A tryptophan on a loop of the target, a bacterial Holliday junction resolvase, offers its broad indole ring to a nanobody (VHH) of 121 residues. All structures and changes in binding described here come from computation, not from experiment.

Target sequence: MNAKRKGTRNEHRSRRLLETAGYCVTRAAGSLGAWDLIGVSATDFVLVQCKSNRAPAPAERETLAAFPCPANCKRLVHVWHDRQRWPEVREL

Starting nanobody: QVQLQESGGGLVQAGGSLRLSCAASGRTSSIAEIGWFRQAPGTEREFVAAIEWNGGRTYYADSVKGRFTISIDKAKNTVYLQMNSLKPEDTAVYYCAALTITASGNGAIYWGQGTQVTVSS

Numbering runs sequentially along each chain and follows no antibody scheme. Target Trp86 is surrounded by binder Glu33, Phe37, Ala97, Leu99 and Ile109. Nearby, a target helix presents Arg16 and Thr20 to CDR2, and Leu17, Leu18 and Ala21 to CDR3. Every mutation is in the binder, and each mutant is built on and compared with the reference, the best design so far.

## Mutant 1: positions 35 and 99

Changing Gly35 to Asn and Leu99 to Tyr greatly weakens predicted affinity. In the reference, Gly35 grazes target Trp86, while Leu99 lies against both that ring and target Leu17. The mutant has no reliable modelled pose, so crowding by the larger side chains is only an inference.

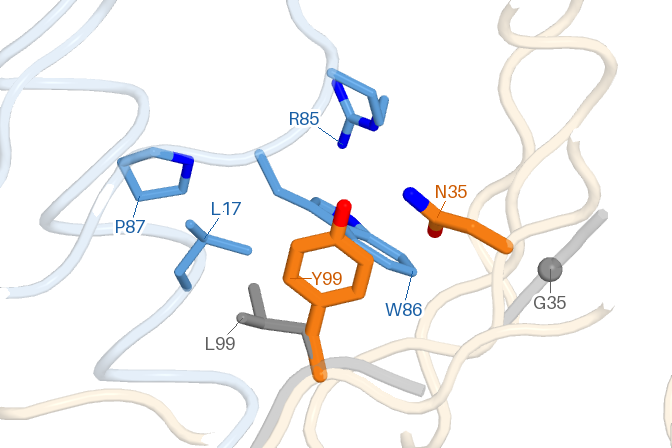
Leu99 to Tyr and Gly35 to Asn, overlaid on the reference pose near target Leu17 and Trp86, with old side chains gray, new ones orange and target residues blue. Here and below, any dashes link polar atoms that lie close in one sampled model; the text counts only contacts that most of the models share.

## Mutant 2: positions 59 and 103

Tyr59 to Trp with Ala103 to Glu is predicted to weaken binding sharply. Tyr59 originally rests on target Arg85, and Ala103 on target Lys74. Glutamate might seem a natural partner for that lysine, but no dependable complex emerges, and neither mutation can be singled out.

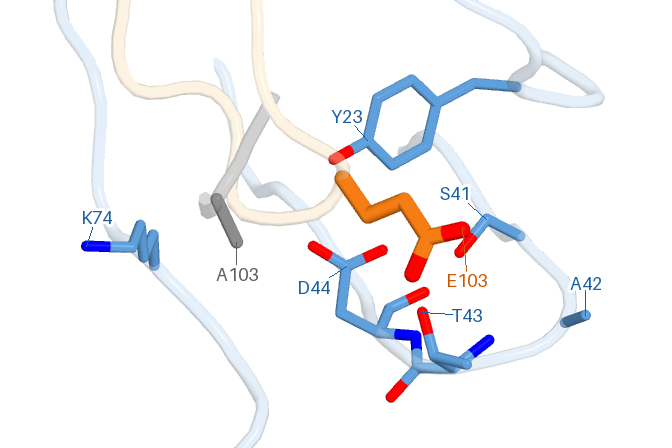
Ala103 to Glu, overlaid on the reference pose near target Asp44 and Lys74.

## Mutant 3: positions 34 and 52

With Ile34 to Leu and Glu52 to Arg, the binder's hold is expected to loosen greatly. Ile34 hardly reaches target Trp86, whereas Glu52 forms a salt bridge with target Arg16. Reversing the charge plausibly turns attraction into repulsion, although the mutant's placement is too uncertain to show this.

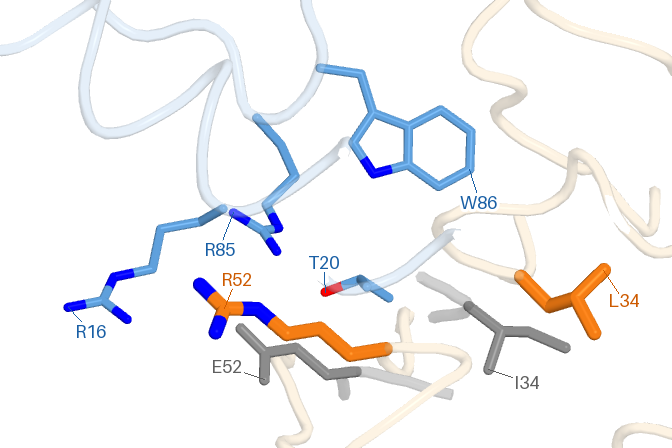
Glu52 to Arg and Ile34 to Leu, with target Arg16, Thr20 and Trp86.

## Mutant 4: positions 52 and 102

The mutant carrying Glu52 to Ile and Thr102 to Leu shows much diminished computed binding. Isoleucine cannot keep the salt bridge to target Arg16, and leucine replaces a threonine that touches target Tyr23. Without a trustworthy pose, the lost charge is a suspect only.

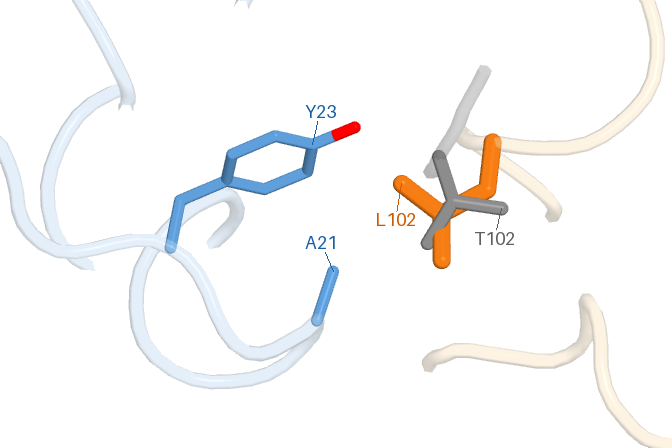
Thr102 to Leu beside target Ala21 and Tyr23.

## Mutant 5: positions 34 and 109

Relative to the reference, Ile34 to Leu with Ile109 to Phe severely weakens the predicted association. Ile109 sits against target Trp86, where a rigid phenyl ring may not fit. However, the new contacts cannot be established, and Leu34, shared with mutant 3, could also be responsible.

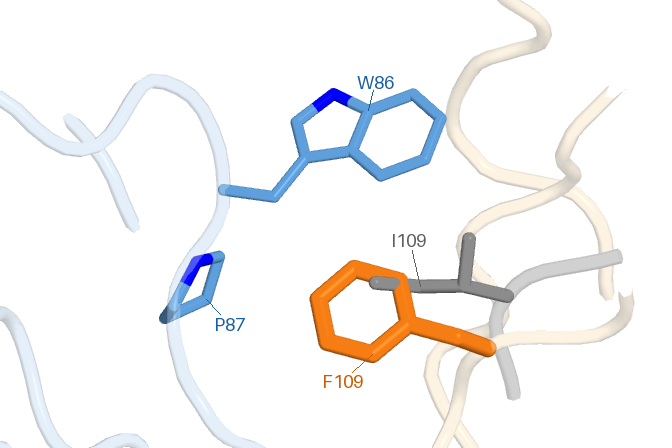
Ile109 to Phe beside target Trp86 and Pro87.

## Mutant 6: positions 33 and 101

Glu33 to Tyr with Ile101 to Glu lowers predicted affinity by a wide margin. Glu33 normally pairs with the charge of target Arg85 and hydrogen bonds to Trp86, while Ile101 covers target Leu17, Leu18 and Ala21. No convincing pose results, perhaps because the mutant both removes a salt bridge and puts a charge on a nonpolar patch.

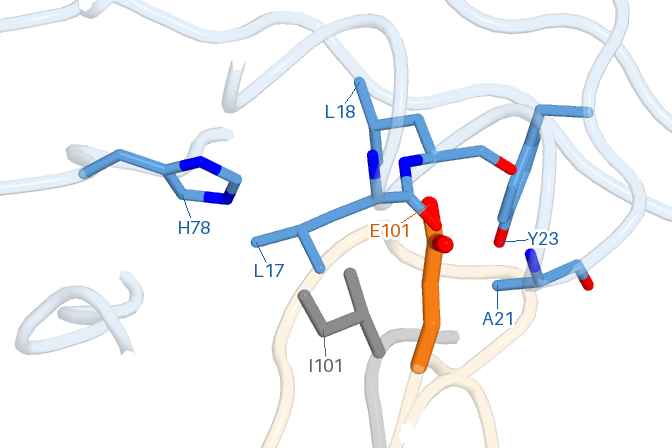
Ile101 to Glu, overlaid on the reference pose near target Leu17, Leu18 and Ala21.

## Mutant 7: positions 52 and 101

In the calculations, Glu52 to Tyr with Ile101 to Leu is predicted to weaken binding. Leu101 keeps the helix contacts and adds target Tyr23. Tyr52 still touches target Thr20 but gives up the salt bridge to Arg16. That loss is the likelier cause, and it would also fit mutants 3 and 4.

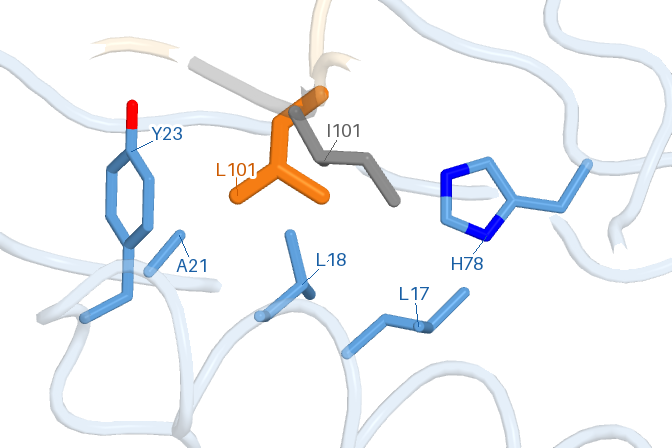
Ile101 to Leu among target Leu17, Leu18, Ala21 and Tyr23.

## Mutant 8: positions 33 and 101

When Glu33 to Phe and Ile101 to Trp are present, the modelled hold loosens drastically. The binder cannot be placed with confidence. As in mutant 6, target Arg85 loses its acidic partner, and tryptophan may also be too large for the helix patch. The starting design remains the reference.

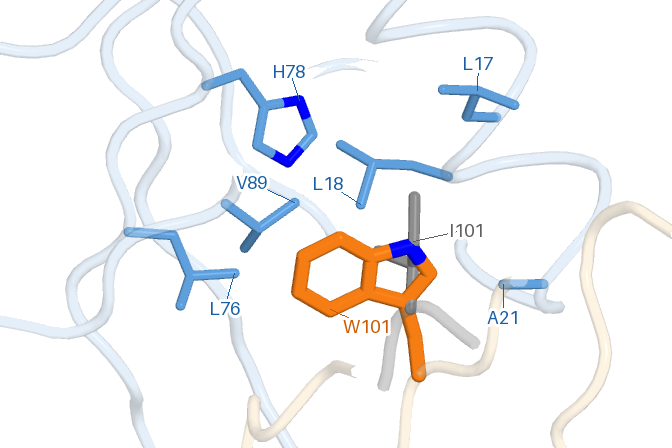
Ile101 to Trp, overlaid on the reference pose near target Leu17, Leu18 and His78.

## Mutant 9: positions 102 and 103

The mutant combining Thr102 to Ile and Ala103 to Met shows enhanced computed binding. Position 102 leaves target Tyr23 without finding a stable partner, and position 103 moves from target Lys74 to Glu91. These contacts do not readily explain the gain. Both mutations are carried forward.

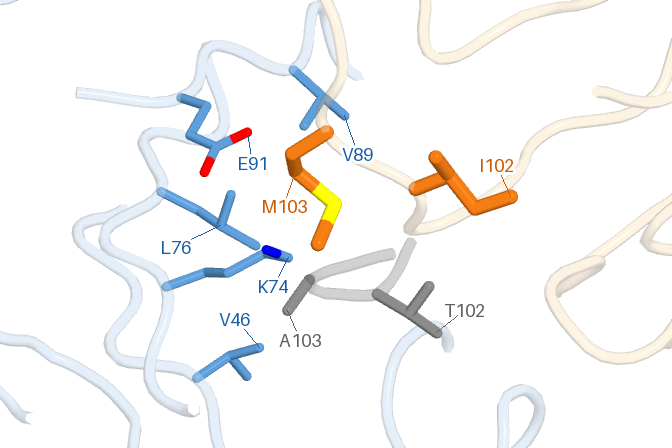
Ala103 to Met and Thr102 to Ile near target Lys74 and Glu91, with the old binder overlaid on the new pose.

## Mutant 10: positions 98 and 101

Compared with the new reference, Ala98 to Phe with Ile101 to Pro strengthens the predicted association. Position 98 only brushes target Trp86, before and after. Ile101 by now touches target Leu18, Ala21 and Tyr23; proline covers Leu17, Leu18 and Ala21 and makes a backbone hydrogen bond to target His78. Binder Ile102 also settles onto target Val46 and Leu76.

Proline restricts the backbone and may hold CDR3 in a suitable shape, though a contribution from Phe98 cannot be excluded. Both mutations join the reference.

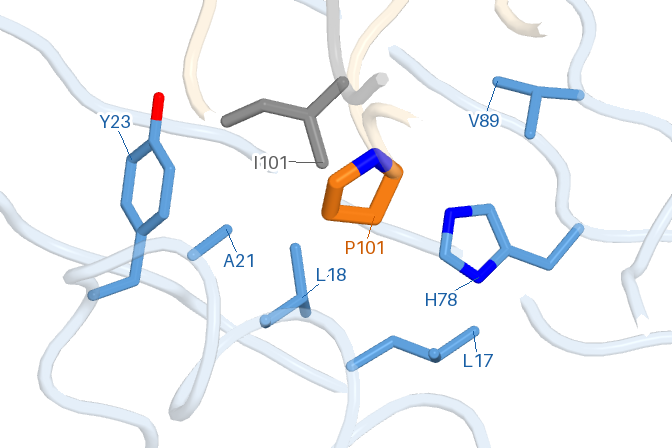
Ile101 to Pro with target Leu17, Leu18, Ala21 and His78.

## Mutant 11: positions 30 and 99

Ser30 to Arg with Leu99 to Asn improves predicted affinity. Serine scarcely reaches target Ala21. The long arginine lies along target Ala21 and Tyr23, hydrogen bonds to Tyr23, Ser41 and the Ala21 backbone, and forms a salt bridge with Asp44. Asn99 keeps target Trp86 but gives up Leu17 and Pro87.

Elsewhere, binder Phe37, Ile102 and Ser104 gain contact with target Arg85, Lys74 and Val89, respectively. The arginine's polar network is a plausible source of the gain, but the mutations are not tested separately. Both are kept.

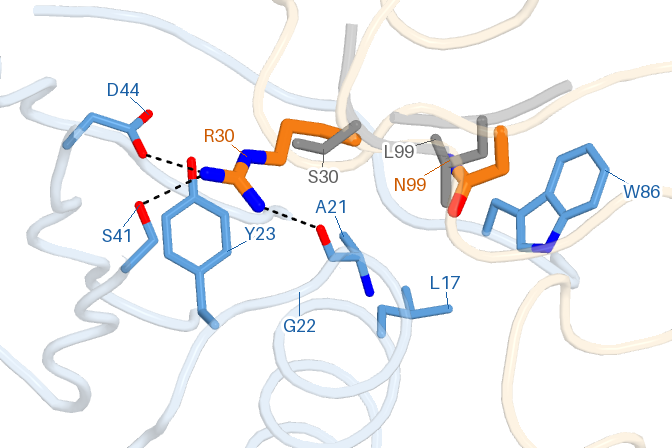
Ser30 to Arg and Leu99 to Asn, with target Tyr23, Ser41, Asp44 and Trp86.

## Mutant 12: positions 104 and 109

Ser104 to Thr with Ile109 to Val is predicted to leave binding about the same. Position 104 trades packing along target Val89, Arg90 and Glu91 for a hydrogen bond to the Glu91 backbone. Val109 still meets target Trp86, while binder Ile102 loses target Val46. The changes may roughly cancel, and the reference stands.

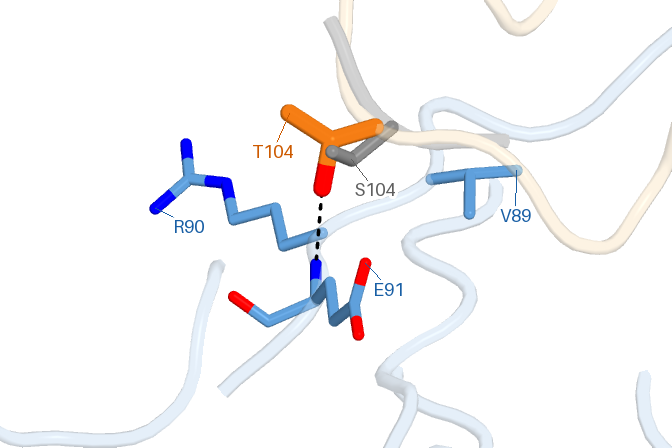
Ser104 to Thr beside target Val89, Arg90 and Glu91.

## Mutant 13: positions 31 and 102

With Ile31 to Val and Ile102 to Met, the expected hold stays much as it is. Position 31 remains marginal to the interface. Met102 keeps target Tyr23 and Lys74 and loses Val46 and Leu76, but a new backbone hydrogen bond to Lys74 may compensate. Neither mutation is retained.

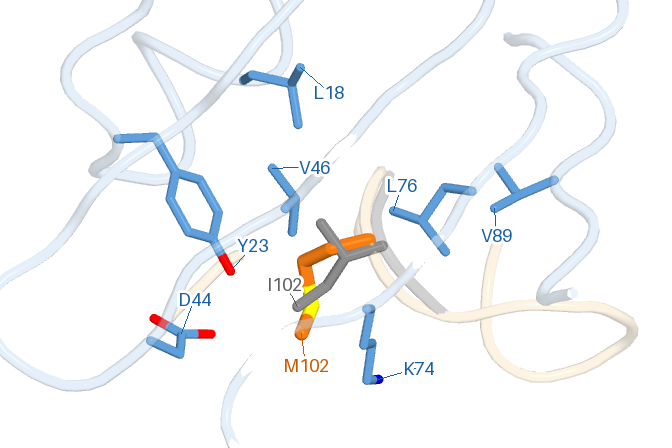
Ile102 to Met among target Tyr23, Val46, Lys74 and Leu76.

## Mutant 14: positions 99 and 104

In the mutant with Asn99 to Met and Ser104 to Tyr, computed binding is roughly preserved. Methionine adds target Leu17 and Pro87 to the Trp86 contact. Tyr104, however, loses serine's steady contact with the target strand, and binder Gly105 loses its backbone hydrogen bond to target Val89. Added nonpolar packing may offset the poorer strand pairing. The reference is unchanged.

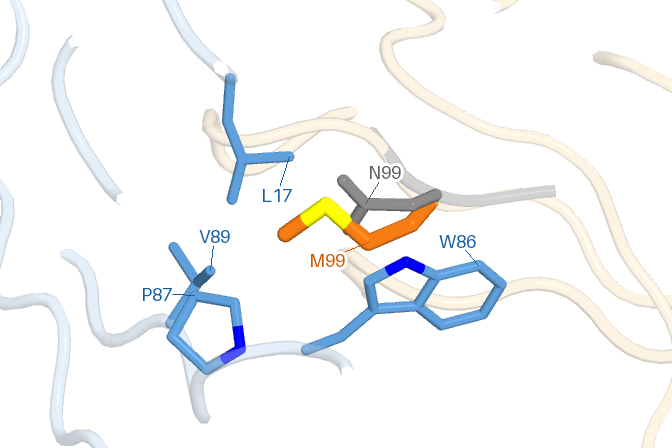
Asn99 to Met near target Leu17, Trp86 and Pro87.

## Mutant 15: positions 59 and 97

Against the reference, Tyr59 to Leu with Ala97 to Tyr weakens the modelled association. Leu59 only skims target Arg85, on which the tyrosine rests. Tyr97 still touches target Trp86, but binder Glu33 no longer packs against target Leu17 and Trp86, nor binder Phe37 against Arg85. Both the lost ring and the added bulk could unsettle this cluster, and the pair is dropped.

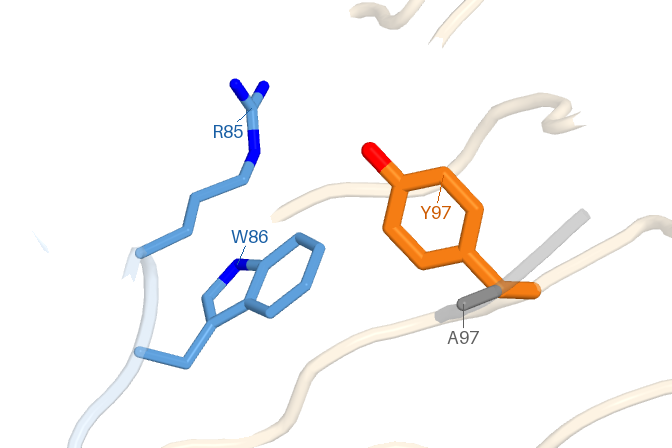
Ala97 to Tyr beside target Arg85 and Trp86.

## Mutant 16: positions 102 and 103

Ile102 to Ala with Met103 to Val leaves predicted affinity essentially as it is. Ala102 retains packing only on target Tyr23, yet gains a backbone hydrogen bond to Lys74. Position 103 is now peripheral with either residue, and binder Arg30 loses its hydrogen bond to Tyr23. A large side chain at 102 thus appears dispensable, but the reference is kept.

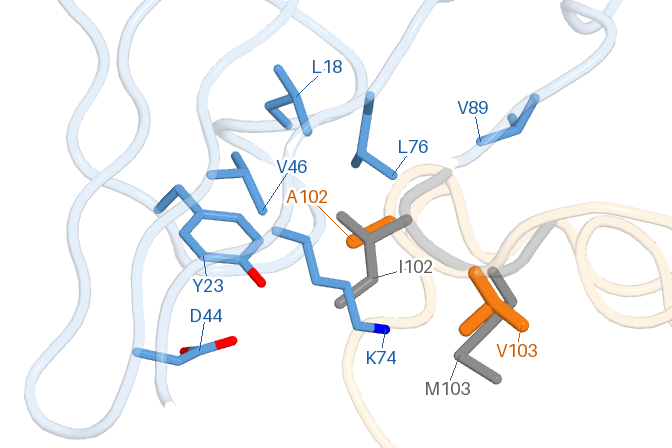
Ile102 to Ala and Met103 to Val, with target Tyr23, Lys74 and Val89.

## Mutant 17: positions 30 and 101

Arg30 to Ile with Pro101 to Phe is predicted to weaken binding. Ile30 makes no lasting contact, so the polar network around target Asp44 disappears. Phe101 keeps target Leu17 and the backbone bond to His78, but exchanges Leu18 and Ala21 for Trp86 and Pro87. Binder Ala32 and Glu33 also lose Leu17. Either mutation could be costly, and neither is adopted.

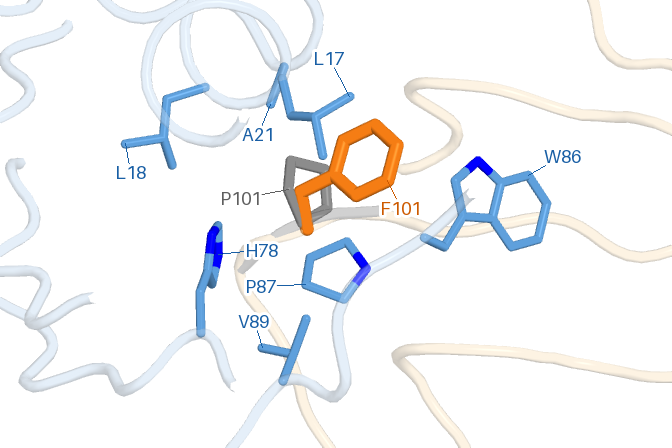
Pro101 to Phe with target Leu17, His78, Trp86 and Pro87.

## Mutant 18: positions 30 and 102

Given Arg30 to Leu and Ile102 to Phe, the binder's hold is expected to loosen. Leu30 maintains none of the arginine's contacts. Phe102 leaves target Val46 and Leu76, lies on Ala21 and Tyr23, and bonds through its backbone to Lys74. Since similar exchanges at 102 are tolerated in mutants 13 and 16, the missing arginine is the more probable cause. The reference stays.

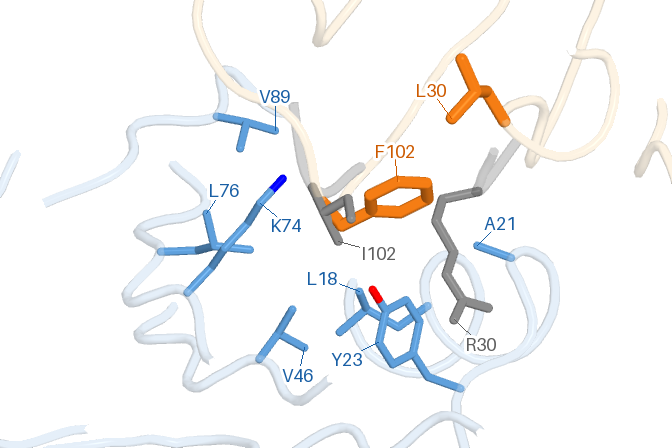
Ile102 to Phe and Arg30 to Leu, with target Ala21, Tyr23 and Lys74.

## What the target asks of a binder

The best design is mutant 11, which carries Ser30 to Arg, Ala98 to Phe, Leu99 to Asn, Ile101 to Pro, Thr102 to Ile and Ala103 to Met. It is predicted to bind far better than the start, and its interface is modelled with confidence.

Final nanobody: QVQLQESGGGLVQAGGSLRLSCAASGRTSRIAEIGWFRQAPGTEREFVAAIEWNGGRTYYADSVKGRFTISIDKAKNTVYLQMNSLKPEDTAVYYCAFNTPIMSGNGAIYWGQGTQVTVSS

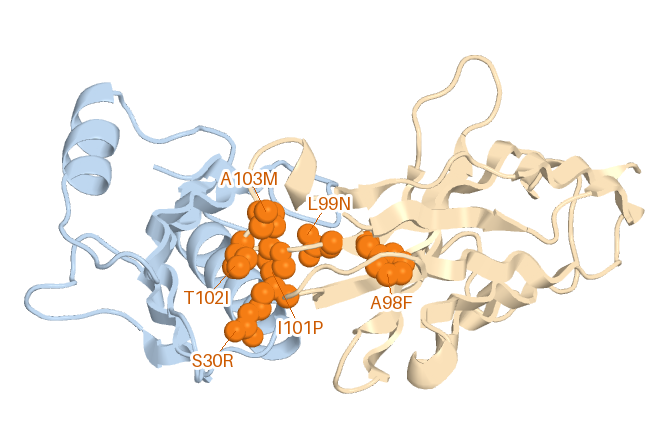
The final complex, with the target pale blue, the binder pale orange and side chains that differ from the start as orange spheres.

Because mutations come in pairs, lessons about single positions are inferences. The predictions favor complementary charges: binder Glu33 for target Arg85, Glu52 for target Arg16, and Arg30 for target Asp44 and its polar neighbors. Around target Arg85 and Trp86, they favor aromatic binder residues at 37, 47 and 59, a small one at 97 and an aliphatic one at 109.

In CDR3, they favor a compact proline at 101 against the target helix, with backbone hydrogen bonds from Pro101 to target His78 and from Gly105 to target Val89. Position 99 accepts asparagine or methionine, and 102 accepts isoleucine, methionine or alanine. The changes to avoid, by these predictions, are removing the charges at 30, 33 or 52, placing an acid or a large aromatic ring at 101, and introducing aromatic bulk at 97, 99 or 109 beside the target's tryptophan.